The starting design was a nanobody that sat against a largely helical DNA-binding transcriptional regulator of the MarR family, from Bacillota, reaching it with all three CDR loops and part of its framework. All structures and outcomes described here are model predictions, and none has been checked by experiment.

Target sequence, possibly a single domain of the protein: MEKNVTIGQVNAAIYRNIQMLLSSTLNDLDIKNGQYDFFLVISLWEGLSQKELSEHLHISKSTTAKAVKNLTEKGYVRRQKDERDGRIEHLYLTEKGREKSPFVQSIFQKIIDVSTKGLSQTEITQLLTLMQKVLDNIISENMLLSEKEYENE

Starting nanobody: QVQLQESGGGLVMTGGSLRLSCAVSGRISSRGAVAWFRQAPGKEREFVSGMYLNSGTTYSADSVKDRFTISRDKTKNTVYLQMNSLKPEDTAVYYCAATSGMPGFGYFYEEDFDYWGQGTQVTVSS

Residues are numbered sequentially along each chain, without an antibody numbering scheme. The binder's R31, Y52, N54, S55, T57 and M102 gathered around the target's L44 and W45, where a helix gives way to a loop. Its F105 lay across the target's L40, L44, Q105, F108, Q109 and I112, while its Y107 and Y109 reached the helix bearing L128. From the framework, K65 formed a salt bridge with the target's D113, and D62 placed a like charge nearby.

Relative to the starting design, the variant combining R31K in CDR1 with G106S in CDR3 was predicted to bind worse. R31 had rested against the target's W45, hydrogen-bonded to it through the backbone and formed a salt bridge with E52, whereas G106 had only grazed I112. The variant could not be placed reliably on the target. Lysine keeps the charge but lacks arginine's flat guanidinium group, and serine restricts a backbone that glycine leaves flexible, so either change could have been responsible.

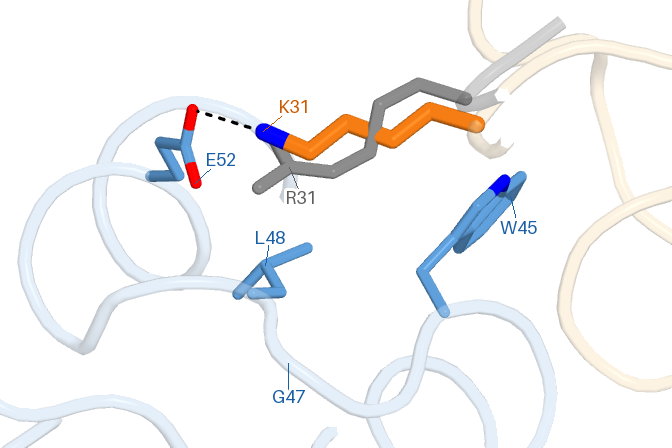
R31K beside the target's W45, G47, L48 and E52, with the old side chain in gray, the new one in orange and target residues in blue. Each close-up shows one of several predicted models, with close polar atoms joined by dashes; the description keeps to bonds found in a majority of the models.

The predicted consequence of T57P in CDR2 was greatly weakened binding. Threonine had touched the target's L44 and hydrogen-bonded to Q105, and with proline no dependable pose emerged. Proline has no hydroxyl and constrains the backbone, which may have spoiled the close fit of this segment.

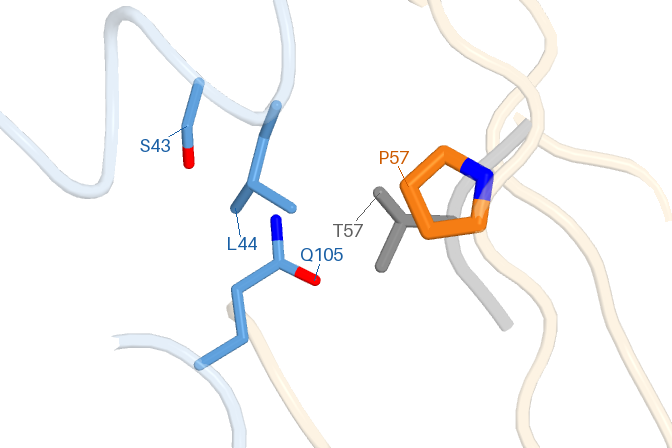
T57P with the target's S43, L44 and Q105.

Following Y109I in CDR3, the binder was expected to hold the target more strongly. Tyrosine had lain against the target's I124, T125 and L128, while isoleucine touched only T125. The shorter reach does not explain the gain, although an aliphatic side chain may sit more comfortably on this helix than a large ring with a polar tip. Y109I was carried forward.

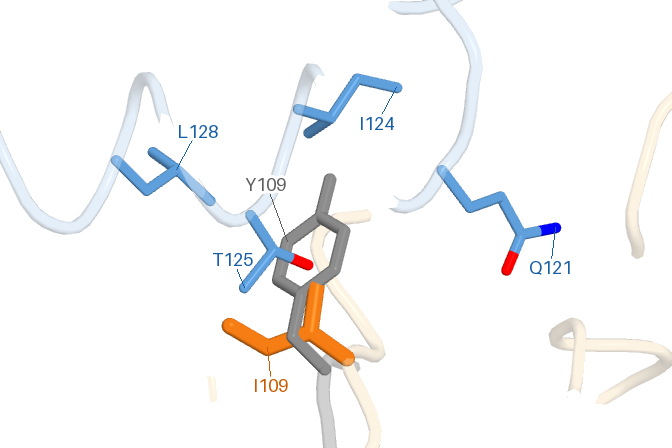
Y109I with the target's Q121, I124, T125 and L128.

With F105S in place in CDR3, the modelled binding was worse. Phenylalanine had covered the largely nonpolar patch around the target's L40, L44, F108 and I112, and serine left it to touch W45 instead. The binder's P103 and Y107 picked up contacts with W45 and I112 respectively, but its I109 lost T125. A small polar side chain apparently could not replace the surface buried by the ring.

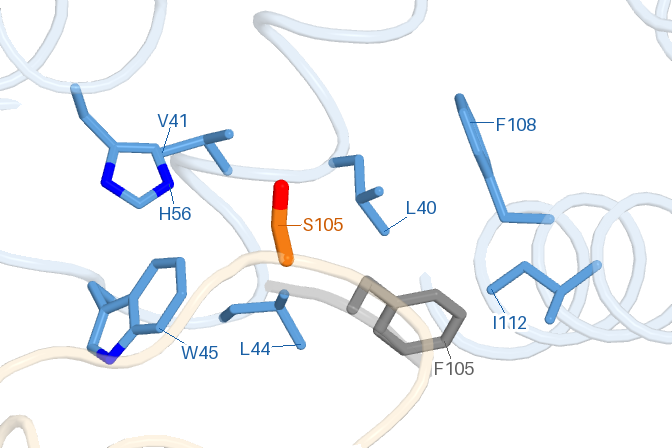
F105S with the target's L40, V41, L44, W45, H56, F108 and I112.

Relative to the best design so far, Y59W in CDR2 together with G106V in CDR3 was predicted to bind about the same. Tryptophan kept tyrosine's contact with the target's Q109 and added I112, but gave up a hydrogen bond to D113. Valine reached L40, while the binder's F105 lost L40, L44 and Q105 and met L128. Gains and losses may have cancelled, and neither change was kept.

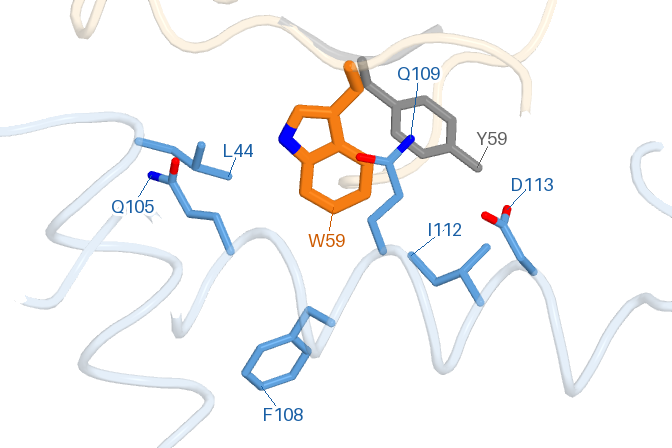
Y59W with the target's L44, Q105, F108, Q109, I112 and D113.

The computed consequence of N54Y in CDR2 was roughly preserved binding. Asparagine had touched the target's W45 and hydrogen-bonded to the backbone of its E46; tyrosine leaned against both without that bond. The binder's S55 also lost a hydrogen bond to the L44 backbone, while its Y107 gained Q121. Added packing seemed to offset the lost polar contacts, and N54 stayed.

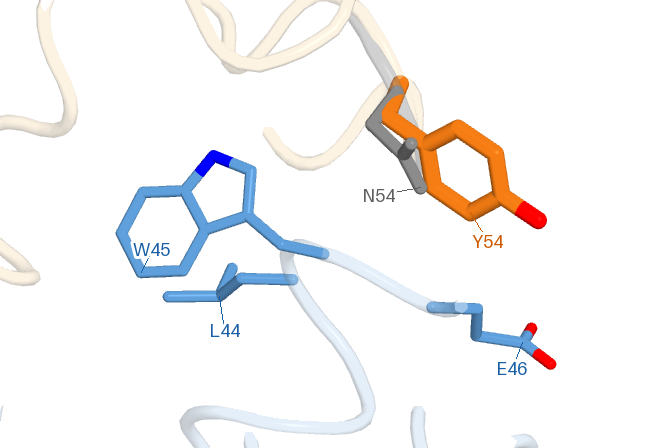
N54Y with the target's L44, W45 and E46.

Following S55H in CDR2, the binder was predicted to bind far more weakly. Like serine, histidine touched the target's L44 and hydrogen-bonded to its backbone, but the neighbors shifted. The binder's Y52 and T57 both lost L44, and its N54 traded a hydrogen bond to the E46 backbone for one to that of L44. The larger ring probably crowded the loop, showing how a residue can keep its own contacts at the expense of those around it.

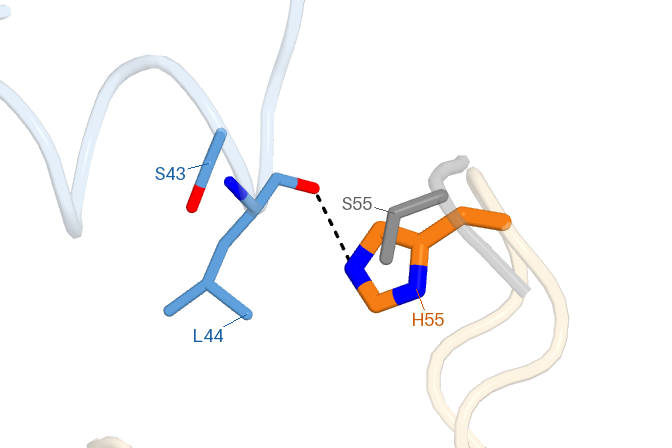
S55H with the target's S43 and L44.

With F105N in place, the expected binding was worse. Of the broad patch that phenylalanine had covered, asparagine retained only the target's L40. As with serine, a smaller polar group seemed a poor partner for leucine, isoleucine and phenylalanine side chains.

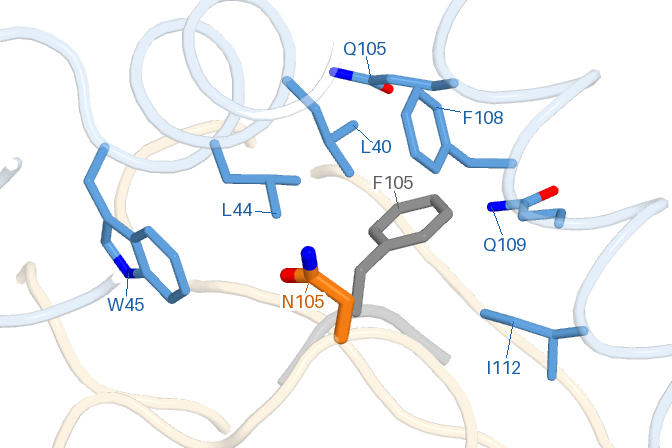
F105N with the target's L40, L44, W45, Q105, F108, Q109 and I112.

Relative to the best design so far, P103Y in CDR3 was predicted to bind far worse. Proline had merely brushed the target's W45, and the tyrosine variant found no reliable placement. So light a contact hardly accounts for the loss; proline may have shaped the loop presenting the binder's M102 and F105, or tyrosine may have been too large.

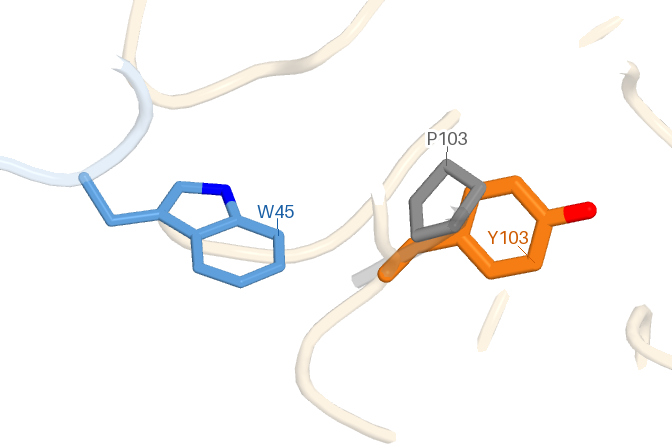
P103Y with the target's W45.

The modelled consequence of I109M was essentially unchanged binding. Methionine kept isoleucine's contact with the target's T125 and extended to L128, while the binder's S55 lost a hydrogen bond to the L44 backbone. The site appeared to accept either aliphatic side chain, and I109 was retained.

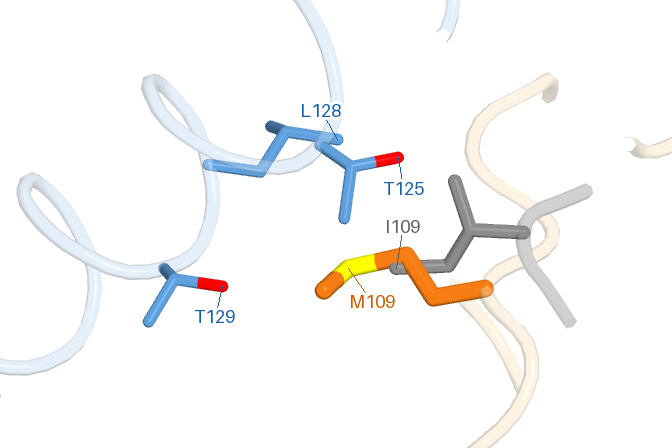
I109M with the target's T125, L128 and T129.

Following Y52F in CDR2, the binder was predicted to bind more strongly. Both rings nestled against the target's L44 and W45, and the only new contact lay elsewhere, between the binder's Y107 and the target's Q121. The hydroxyl had made no hydrogen bond to the target and seemed dispensable, but the contacts offer no clear cause for the gain. Y52F was carried forward.

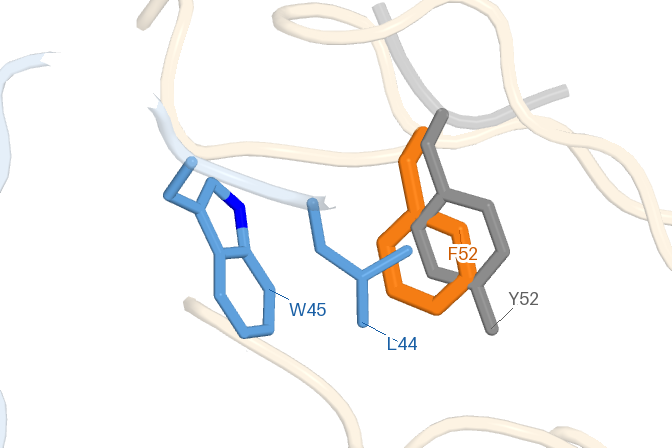
Y52F with the target's L44 and W45.

With N54Q and the CDR3 change G101K in place, the computed binding was better. Glutamine, like asparagine, touched the target's W45 and hydrogen-bonded to the backbone of its E46, though the binder's S55 lost a bond to the L44 backbone. Neither glycine nor lysine at 101 had any lasting contact with the target. The contacts do not explain the improvement, and it cannot be assigned to either change alone. Both were kept.

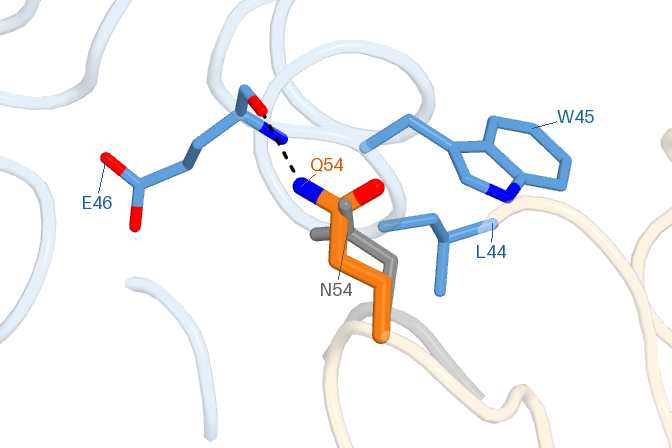
N54Q with the target's L44, W45 and E46.

Relative to the best design so far, F52L was predicted to bind worse. Leucine still met the target's L44 and W45, but the binder's S55 lost L44 and its T57 lost both packing and hydrogen bonding with Q105, for which new CDR3 contacts did not appear to compensate. A flat aromatic ring may support this part of CDR2 better than a branched chain.

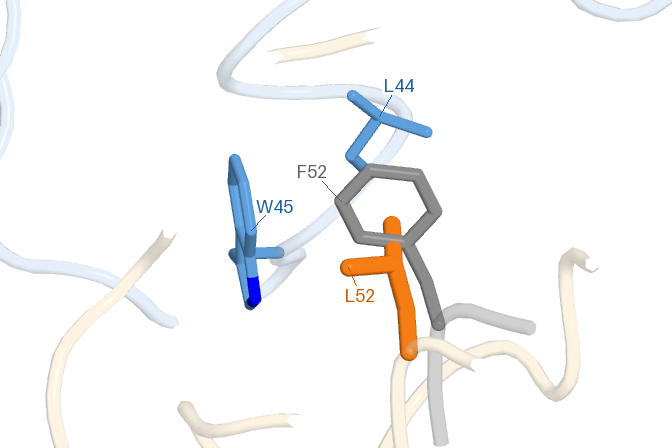
F52L with the target's L44 and W45.

The expected consequence of Q54A was weakened binding. Alanine still touched the target's W45 but could not make glutamine's hydrogen bond to the E46 backbone. The loss came despite hydrogen bonds gained from the binder's S55 to L44 and its Y107 to Q121. Since tyrosine had been tolerated here, what mattered was probably reaching the target's E46, whether by bonding or by packing.

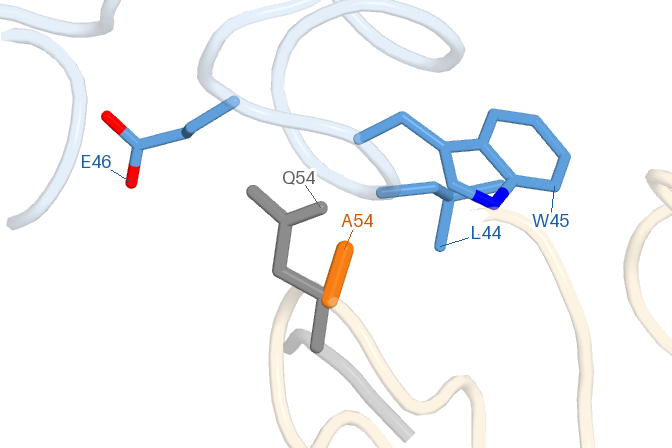
Q54A with the target's L44, W45 and E46.

Following T57R, the binder was predicted to bind far more weakly. Arginine kept threonine's packing and hydrogen bond with the target's Q105 but abandoned L44. Nearby in the binder, S55 also lost L44, T58 lost its backbone hydrogen bond to Q109, and Y59 lost I112. The long charged side chain probably unseated a stretch that compact threonine allowed to lie close.

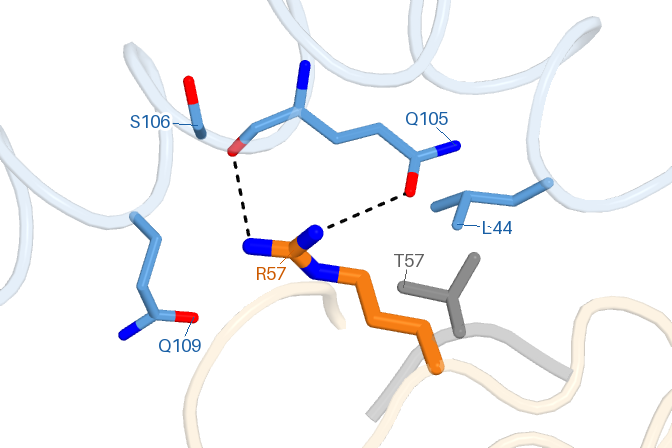
T57R with the target's L44, Q105, S106 and Q109.

With G106Y in place, the modelled binding was far worse. Where glycine had only skimmed the target's I112, tyrosine spread over L40, F108, Q109 and I112. Meanwhile the binder's F105 lost Q109 and I112, and its Y59 lost I112. The new ring seemed to compete for surface that was already well occupied.

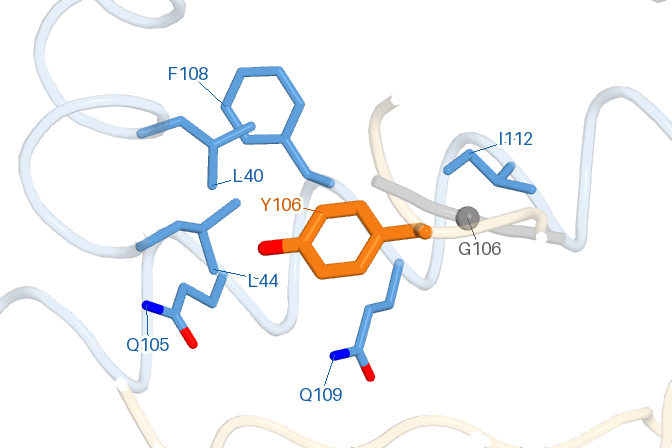
G106Y with the target's L40, L44, Q105, F108, Q109 and I112.

Relative to the best design so far, the reversion F52Y was predicted to bind about the same. Tyrosine met the target's L44 and W45 just as phenylalanine had. The earlier advantage of phenylalanine therefore did not recur in this background, suggesting that the ring mattered more than its hydroxyl. F52 was retained.

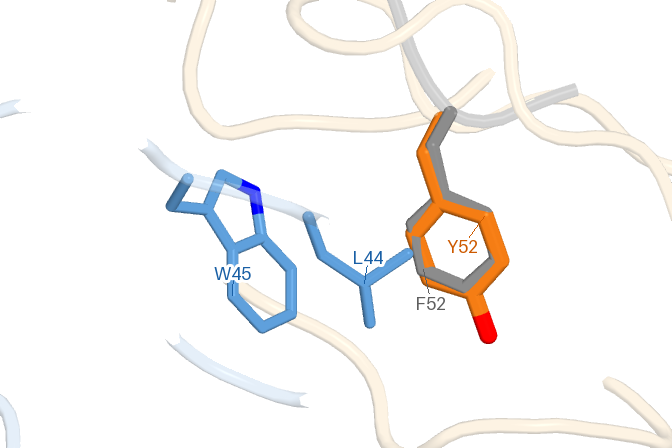
F52Y with the target's L44 and W45.

The computed consequence of M102L in CDR3 was weakened binding. Leucine touched the target's W45 and H56 as methionine had, but the binder's R31 lost its backbone hydrogen bond to W45, and its F52 lost contact with that residue too. Flexible, unbranched methionine may have left room for these neighbors to share the tryptophan.

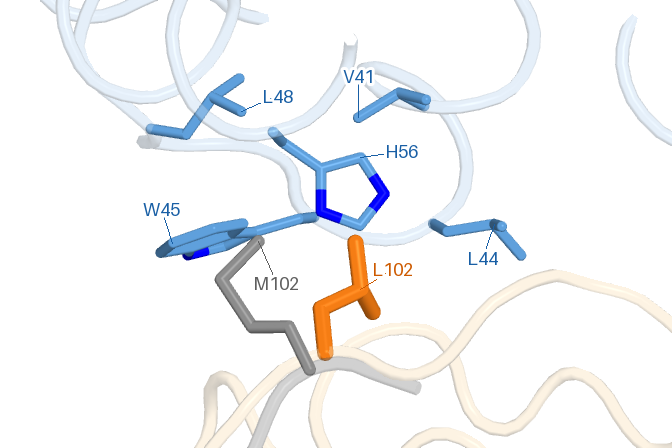
M102L with the target's V41, L44, W45, L48 and H56.

The best design overall carried Y52F, N54Q, G101K and Y109I. It was predicted to bind far better than the starting nanobody, with a confidently modelled interface.

Final nanobody: QVQLQESGGGLVMTGGSLRLSCAVSGRISSRGAVAWFRQAPGKEREFVSGMFLQSGTTYSADSVKDRFTISRDKTKNTVYLQMNSLKPEDTAVYYCAATSKMPGFGYFIEEDFDYWGQGTQVTVSS

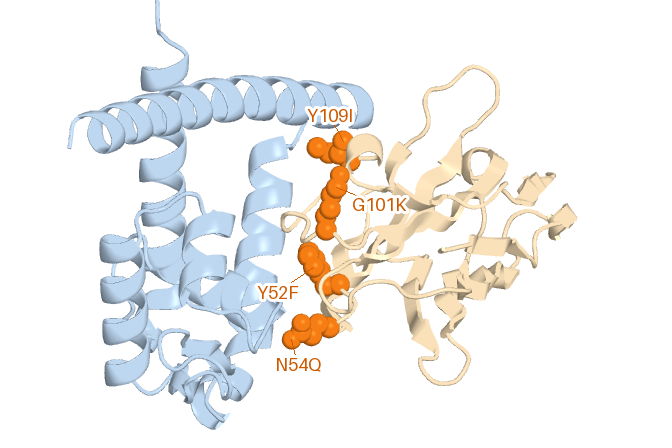
The final complex, with the target in pale blue, the binder in pale orange and the side chains that differ from the start as orange spheres.

The predictions favor a binder that closely surrounds the target's L44 and W45 and covers the nonpolar patch of L40, F108 and I112. Around L44 and W45, they favor an aromatic ring at binder position 52, a side chain at 54 that reaches the target's E46, small serine at 55, threonine at 57 and methionine at 102. On the patch they favor phenylalanine at 105, and on the helix bearing T125 and L128, isoleucine or methionine at 109. The binder's R31 and K65 supplied salt bridges to the target's E52 and D113, though neither was tested alone.

The predictions argue against small polar residues at 105, alanine at 54, leucine at 52 or 102, proline or arginine at 57, and bulky rings at 55, 103 or 106. On this target, a new contact seemed to be worth little when it displaced those of neighboring residues.